Researcher: This site on Nodulation protein L is a patchwork of strands and loops, with charged side chains and exposed backbone groups among small nonpolar patches. A helical minibinder has to cover it while compensating polar groups for the water they lose.

The target sequence is: MITEKQKMLAGEYYIASDPELQADVQRAAQWMDRFNASQSRTPKQTGALLREGLGQVGEDCIVRPPFYCDYGYNIALGTAVFINFNCCILDVGSVTIGDQTLIGPGVQILTADHPRDPEQRRQMLEYGRPVHIGRNVWIGAGAIILPGVTIGNDAIIGAGSVVTRDVPARATAMGNPARVKTTVPTGDRP

The starting binder is: GEAFDRAISAHAERLGENSDSQLQDAMDRAITFFIRNKYSPPQTVDGFKRIFASLSSPEARRQLRRAVEKVAMYLDDADARRLLSETADLFDQ

How are the variants judged?

Modeller: Each is compared with the incumbent, the best design so far. All structures and outcomes here come from computational prediction, and none is measured.

Researcher: What happens with D25A and R36P, both in the binder's helix 2?

Modeller: Computed binding goes down sharply. In the starting design, Asp25 rests against target Gly11, while Arg36 touches target Ala76 and hydrogen-bonds to target Ser94. The variant cannot be placed reliably. Proline may disrupt the helix at position 36, but the two effects cannot be separated.

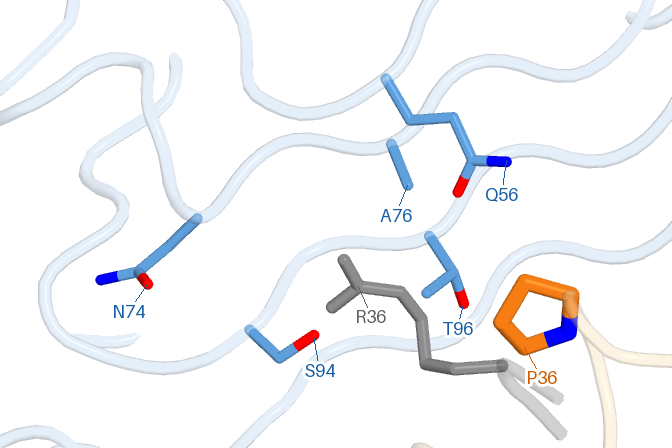
R36P near target Ala76, Ser94 and Thr96, with the old side chain gray, the new one orange and target residues blue. The close-ups each come from a single predicted structure, whose polar contacts are dashed; a bond that most other predictions lack is treated as absent in the text.

Researcher: And K70R with Y74Q, in helix 4?

Modeller: Predicted affinity is lower. Lys70 originally forms a salt bridge with target Asp166 and a hydrogen bond to the target's Gly148 backbone. Tyr74 lies across target Thr96, His132, Ile133 and Gly134. Arginine keeps the charge and glutamine gives up the ring, but the variant's placement is too uncertain to say what either touches.

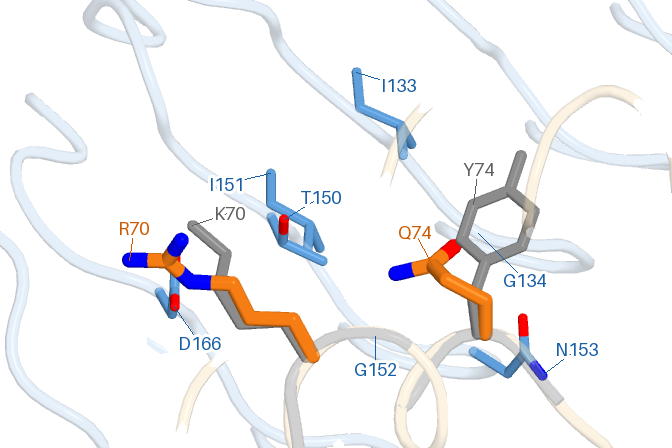
Y74Q and K70R overlaid on the starting pose, with target Ile133, Gly134, Thr150 and Asp166.

Researcher: What about N18A, in a loop, together with Y74I?

Modeller: Computed binding goes up greatly, and this becomes the incumbent. Ile74 leaves tyrosine's contacts around target His132 for target Thr150, keeping the backbone hydrogen bond to target Asn153. Binder Met73 also gains contact with target Asp166. A compact nonpolar group may fit better here, although N18A could contribute despite having no persistent target contact before or after.

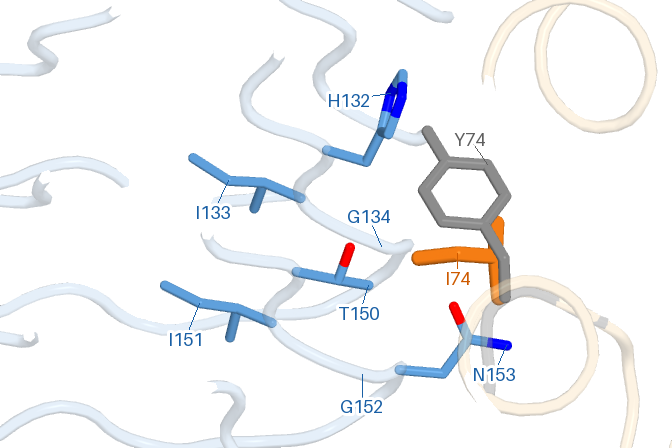
Y74I among target His132, Ile133, Thr150 and Asn153.

Researcher: How does T32R fare in helix 2?

Modeller: It is predicted to be severely damaging. Thr32 both lies against target His132 and hydrogen-bonds to it, whereas arginine leaves the complex without a dependable arrangement. A long, charged side chain probably cannot reproduce that close fit.

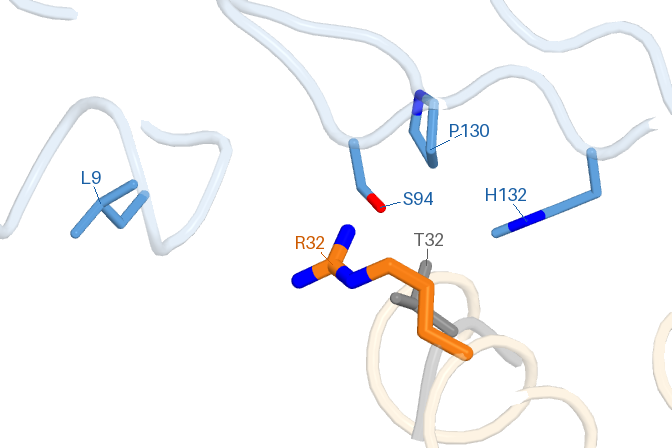
T32R beside target Ser94, Pro130 and His132.

Researcher: Suppose R29E in helix 2 is combined with D76T in the loop after helix 4?

Modeller: Predicted affinity is much lower. Glu29 keeps arginine's contact with target Ala10 and adds a hydrogen bond to the target's Gly11 backbone. However, Thr76 only grazes target Arg135, with which Asp76 forms a salt bridge. The binder shifts, and its Lys70 and Ile74 lose contacts with target Thr150. The missing charge pair is a plausible cause, though neither substitution is isolated.

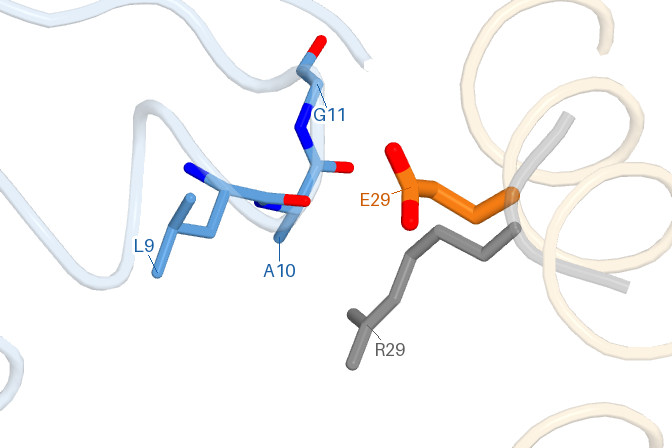
R29E alongside target Leu9, Ala10 and Gly11.

Researcher: What do R36V and I74H do together?

Modeller: Computed binding goes down. Val36 loses arginine's hydrogen bond to target Ser94 and scarcely reaches target Thr96. His74 still touches target Thr150 and hydrogen-bonds to the target backbone at His132, Gly134 and Ile151, but the bond to target Asn153 is gone. The new bonds may not repay the cost of burying polar groups, or the loss of Arg36 may outweigh them.

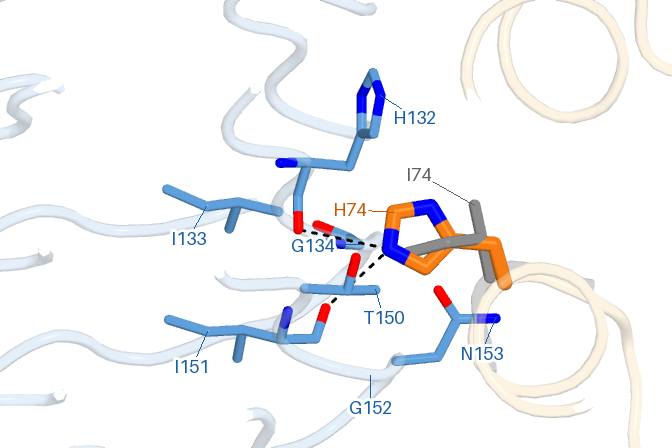
I74H with target His132, Gly134, Thr150 and Ile151.

Researcher: What is the prediction for T32S?

Modeller: Predicted affinity is lower. Serine preserves the hydrogen bond to target His132 but loses the packing against it, which suggests that threonine's methyl group matters. Farther away, binder Lys70 loses its hydrogen bond to target Thr150, and binder Met73 no longer touches target Asp166.

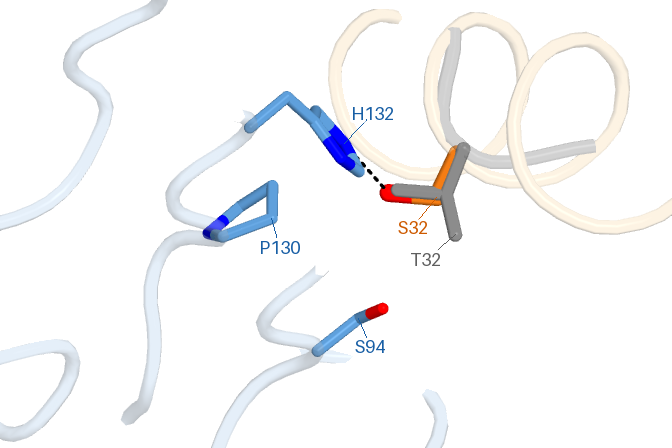
T32S near target Ser94, Pro130 and His132.

Researcher: And M73E, in helix 4?

Modeller: Computed binding goes down steeply. Methionine spreads over target Thr150, Gly152, Asp166 and Val167. Glutamate instead touches target Pro168 and hydrogen-bonds to the target's Ala169 backbone, while the backbone bond to target Asn153 survives. A carboxylate seems a poor replacement for a flexible nonpolar chain on a patch that includes an aspartate.

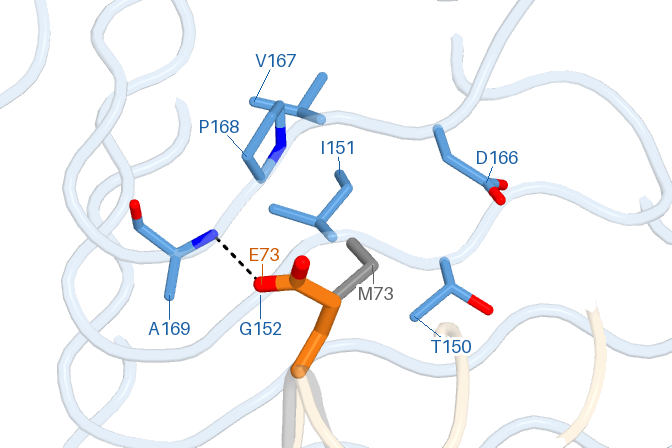
M73E among target Thr150, Asp166, Pro168 and Ala169.

Researcher: What follows from A26K, in helix 2?

Modeller: It is predicted to be advantageous and is carried forward. Neither alanine nor lysine makes a lasting target contact here, so the contacts do not explain the gain. The one new feature is that binder Asp25 lies near the similarly charged target Glu12. Lysine might soften that repulsion, but this is conjecture.

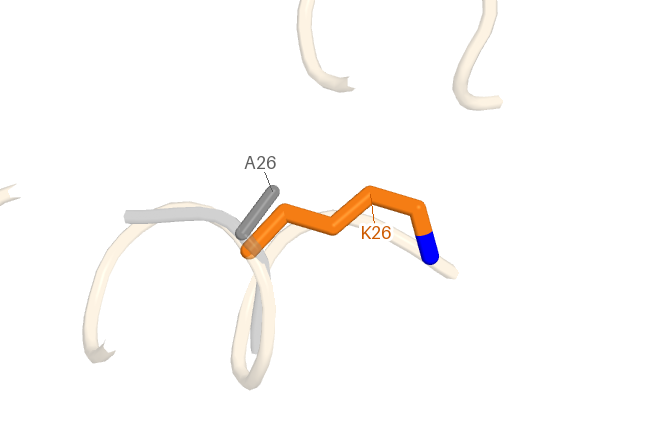
A26K on the binder, with no target residue close enough to draw.

Researcher: How does M73G compare with that incumbent?

Modeller: Its predicted affinity is lower. Glycine retains the backbone hydrogen bond with target Asn153 but has no side chain to cover target Thr150 and Gly152. As with glutamate, the backbone bond alone appears unable to make up for methionine's packing.

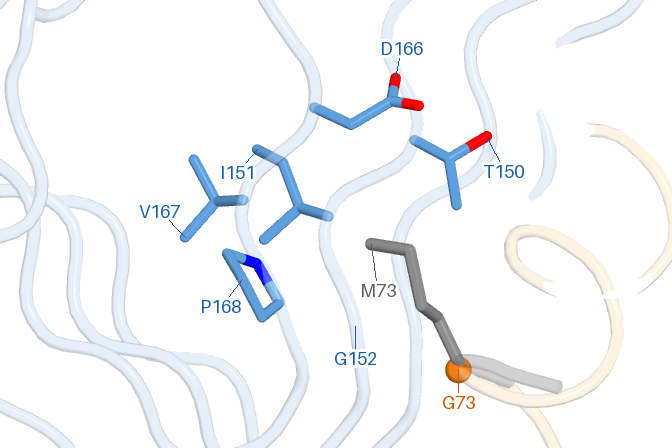
M73G facing target Thr150, Gly152 and Asp166.

Researcher: What about R29V with K70R?

Modeller: The pair is predicted to be damaging. Val29 still touches target Ala10. Arg70 keeps the salt bridge to target Asp166, but loses lysine's hydrogen bonds to target Gly148 and Thr150 and sits near the positive target Arg129. This suggests that the broad guanidinium group fits less well than lysine's small amino group, though valine may share responsibility.

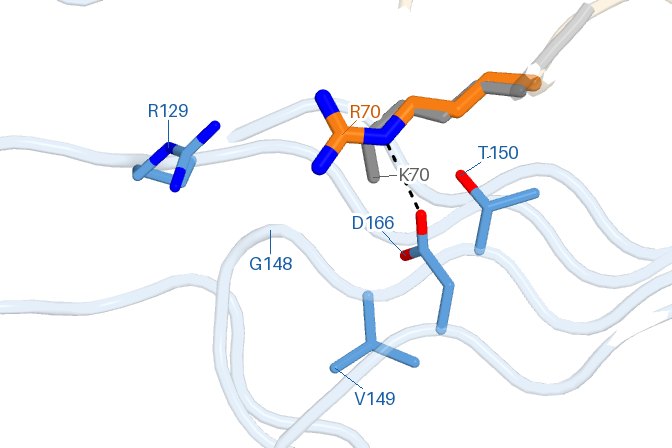
K70R with target Arg129, Gly148, Thr150 and Asp166.

Researcher: What does D28W do in helix 2?

Modeller: Computed binding goes down by a large margin. Tryptophan maintains contact with target Pro130 but cannot replace aspartate's salt bridge to target Arg129. Binder Gln24 loses its packing against that arginine too. Extra nonpolar surface is apparently no substitute for the charge pair.

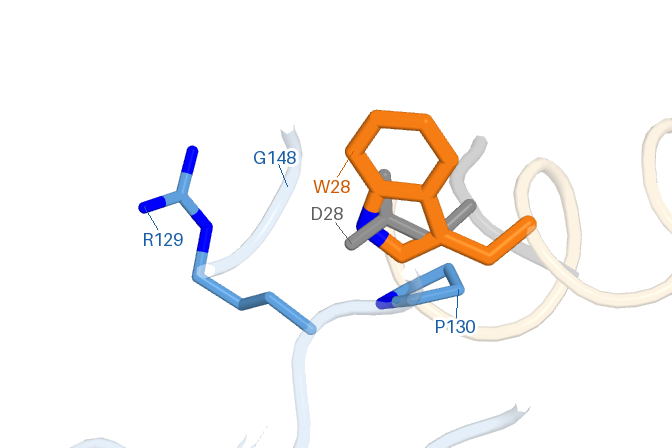
D28W next to target Arg129, Pro130 and Gly148.

Researcher: And R29Q by itself?

Modeller: It is predicted to be tolerated, with essentially no change, so the incumbent stays. Glutamine rests against target Ala10 as arginine does. That contact does not seem to need a positive charge.

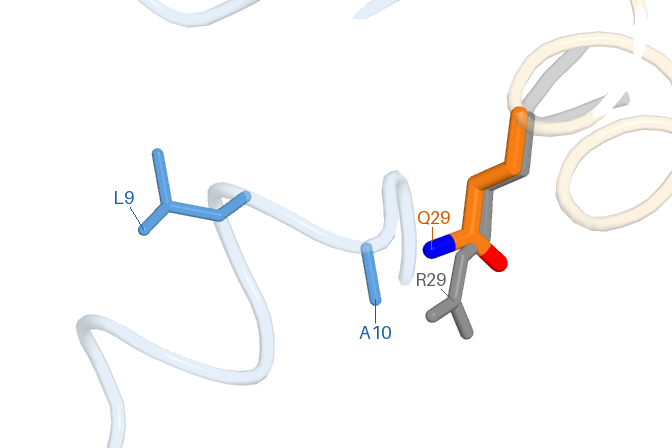
R29Q beside target Leu9 and Ala10.

Researcher: How does D25P fare in helix 2?

Modeller: Predicted affinity is higher, and the substitution joins the incumbent. Aspartate touches target Gly11 but puts a negative charge near target Glu12. Proline lies against both residues, and binder Lys26 now forms a salt bridge with that glutamate. Exchanging repulsion for attraction probably helps. Proline is also generally easier to accommodate near the start of a helix, as here.

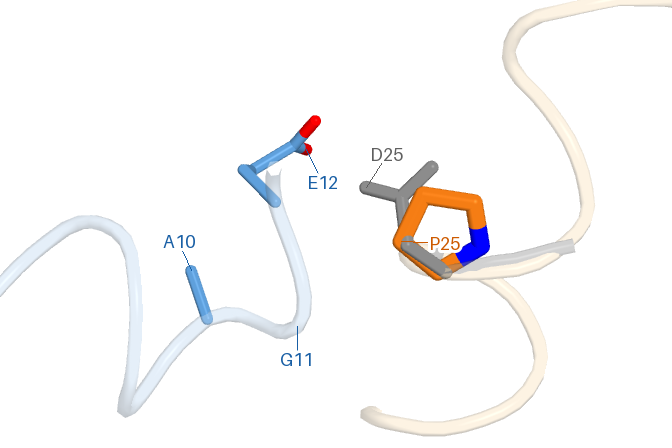
D25P alongside target Ala10, Gly11 and Glu12.

Researcher: What happens with L75F, in the loop after helix 4?

Modeller: Computed binding is about level, and leucine is retained. Both residues hydrogen-bond to target Asn153 through their backbone, which may be why exchanging these side chains matters little.

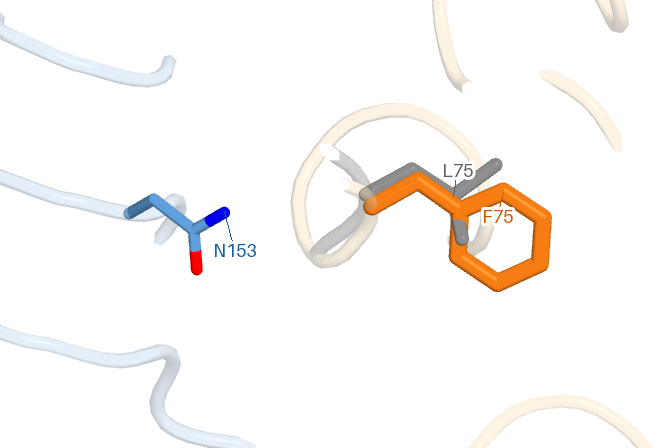
L75F near target Asn153.

Researcher: What about D28E together with T32V?

Modeller: Predicted affinity is far lower. Glu28 keeps the salt bridge to target Arg129 and the contact with target Pro130. Valine, lacking a hydroxyl, leaves target His132 for target Ser94 and Pro130. Binder Gln24 also loses target Arg129, and binder Pro25 loses target Glu12. New contacts, from binder Ile74 to target Gly134 and binder Asp77 to target Arg170, do not compensate. The missing hydroxyl, the longer acid or both could be responsible.

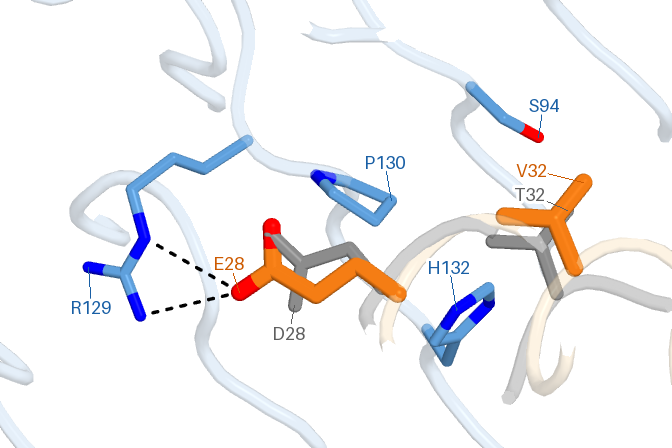
T32V and D28E with target Ser94, Arg129, Pro130 and His132.

Researcher: And T32W?

Modeller: It is predicted to be strongly damaging. Tryptophan touches target Ser94, Thr96 and His132 but lacks threonine's hydrogen bond to the histidine. Binder Arg36 loses contact with target Ala76, while binder Asp77 gains a salt bridge to target Arg170. Bulk seems unable to replace threonine's precise polar fit.

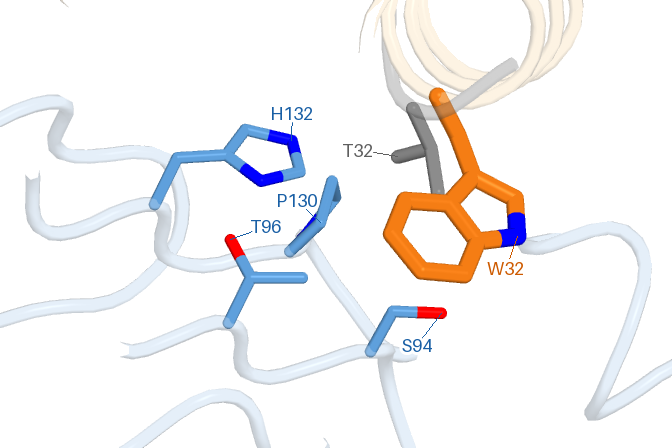
T32W among target Ser94, Thr96, Pro130 and His132.

Researcher: Which design ranks best overall?

Modeller: The one carrying N18A, D25P, A26K and Y74I. Its predicted affinity is much higher than that of the start, and its interface is modelled with confidence.

Its sequence is: GEAFDRAISAHAERLGEASDSQLQPKMDRAITFFIRNKYSPPQTVDGFKRIFASLSSPEARRQLRRAVEKVAMILDDADARRLLSETADLFDQ

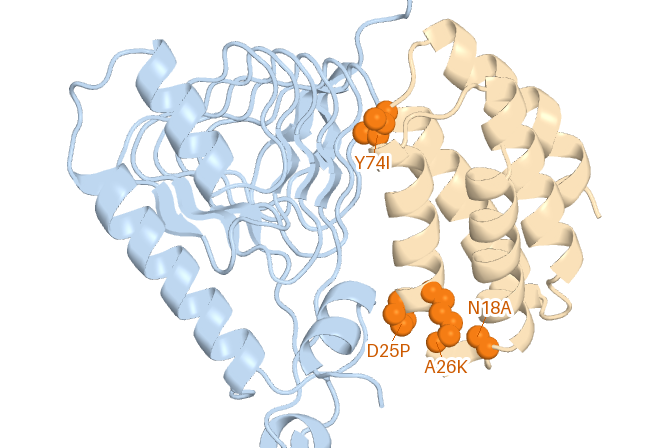
The whole final complex, with the target pale blue, the binder pale orange and side chains that differ from the start as orange spheres.

Researcher: What does this target want from a binder?

Modeller: On binder helix 2, the predictions favor Asp28 paired with target Arg129, and Thr32 offering both a hydroxyl and compact packing to target His132. Near target Glu12, they prefer a neutral Pro25 beside a positive Lys26. Binder Ile35 and Arg36 cover the area around target Thr96, although neither is varied alone.

On helix 4, they favor Met73 as a flexible nonpolar cover for target Thr150 and Gly152. Lys70 against target Asp166, a compact Ile74, and the loop's Asp76 against target Arg135 also look preferable, though that evidence comes from paired substitutions. The binder backbone at positions 73 to 75 holds target Asn153.

There is room for glutamine at binder position 29 and phenylalanine at 75. The predictions argue against bulk or a trimmed side chain at 32, an aromatic in place of the acid at 28, glutamate or glycine at 73, and a negative charge facing target Glu12.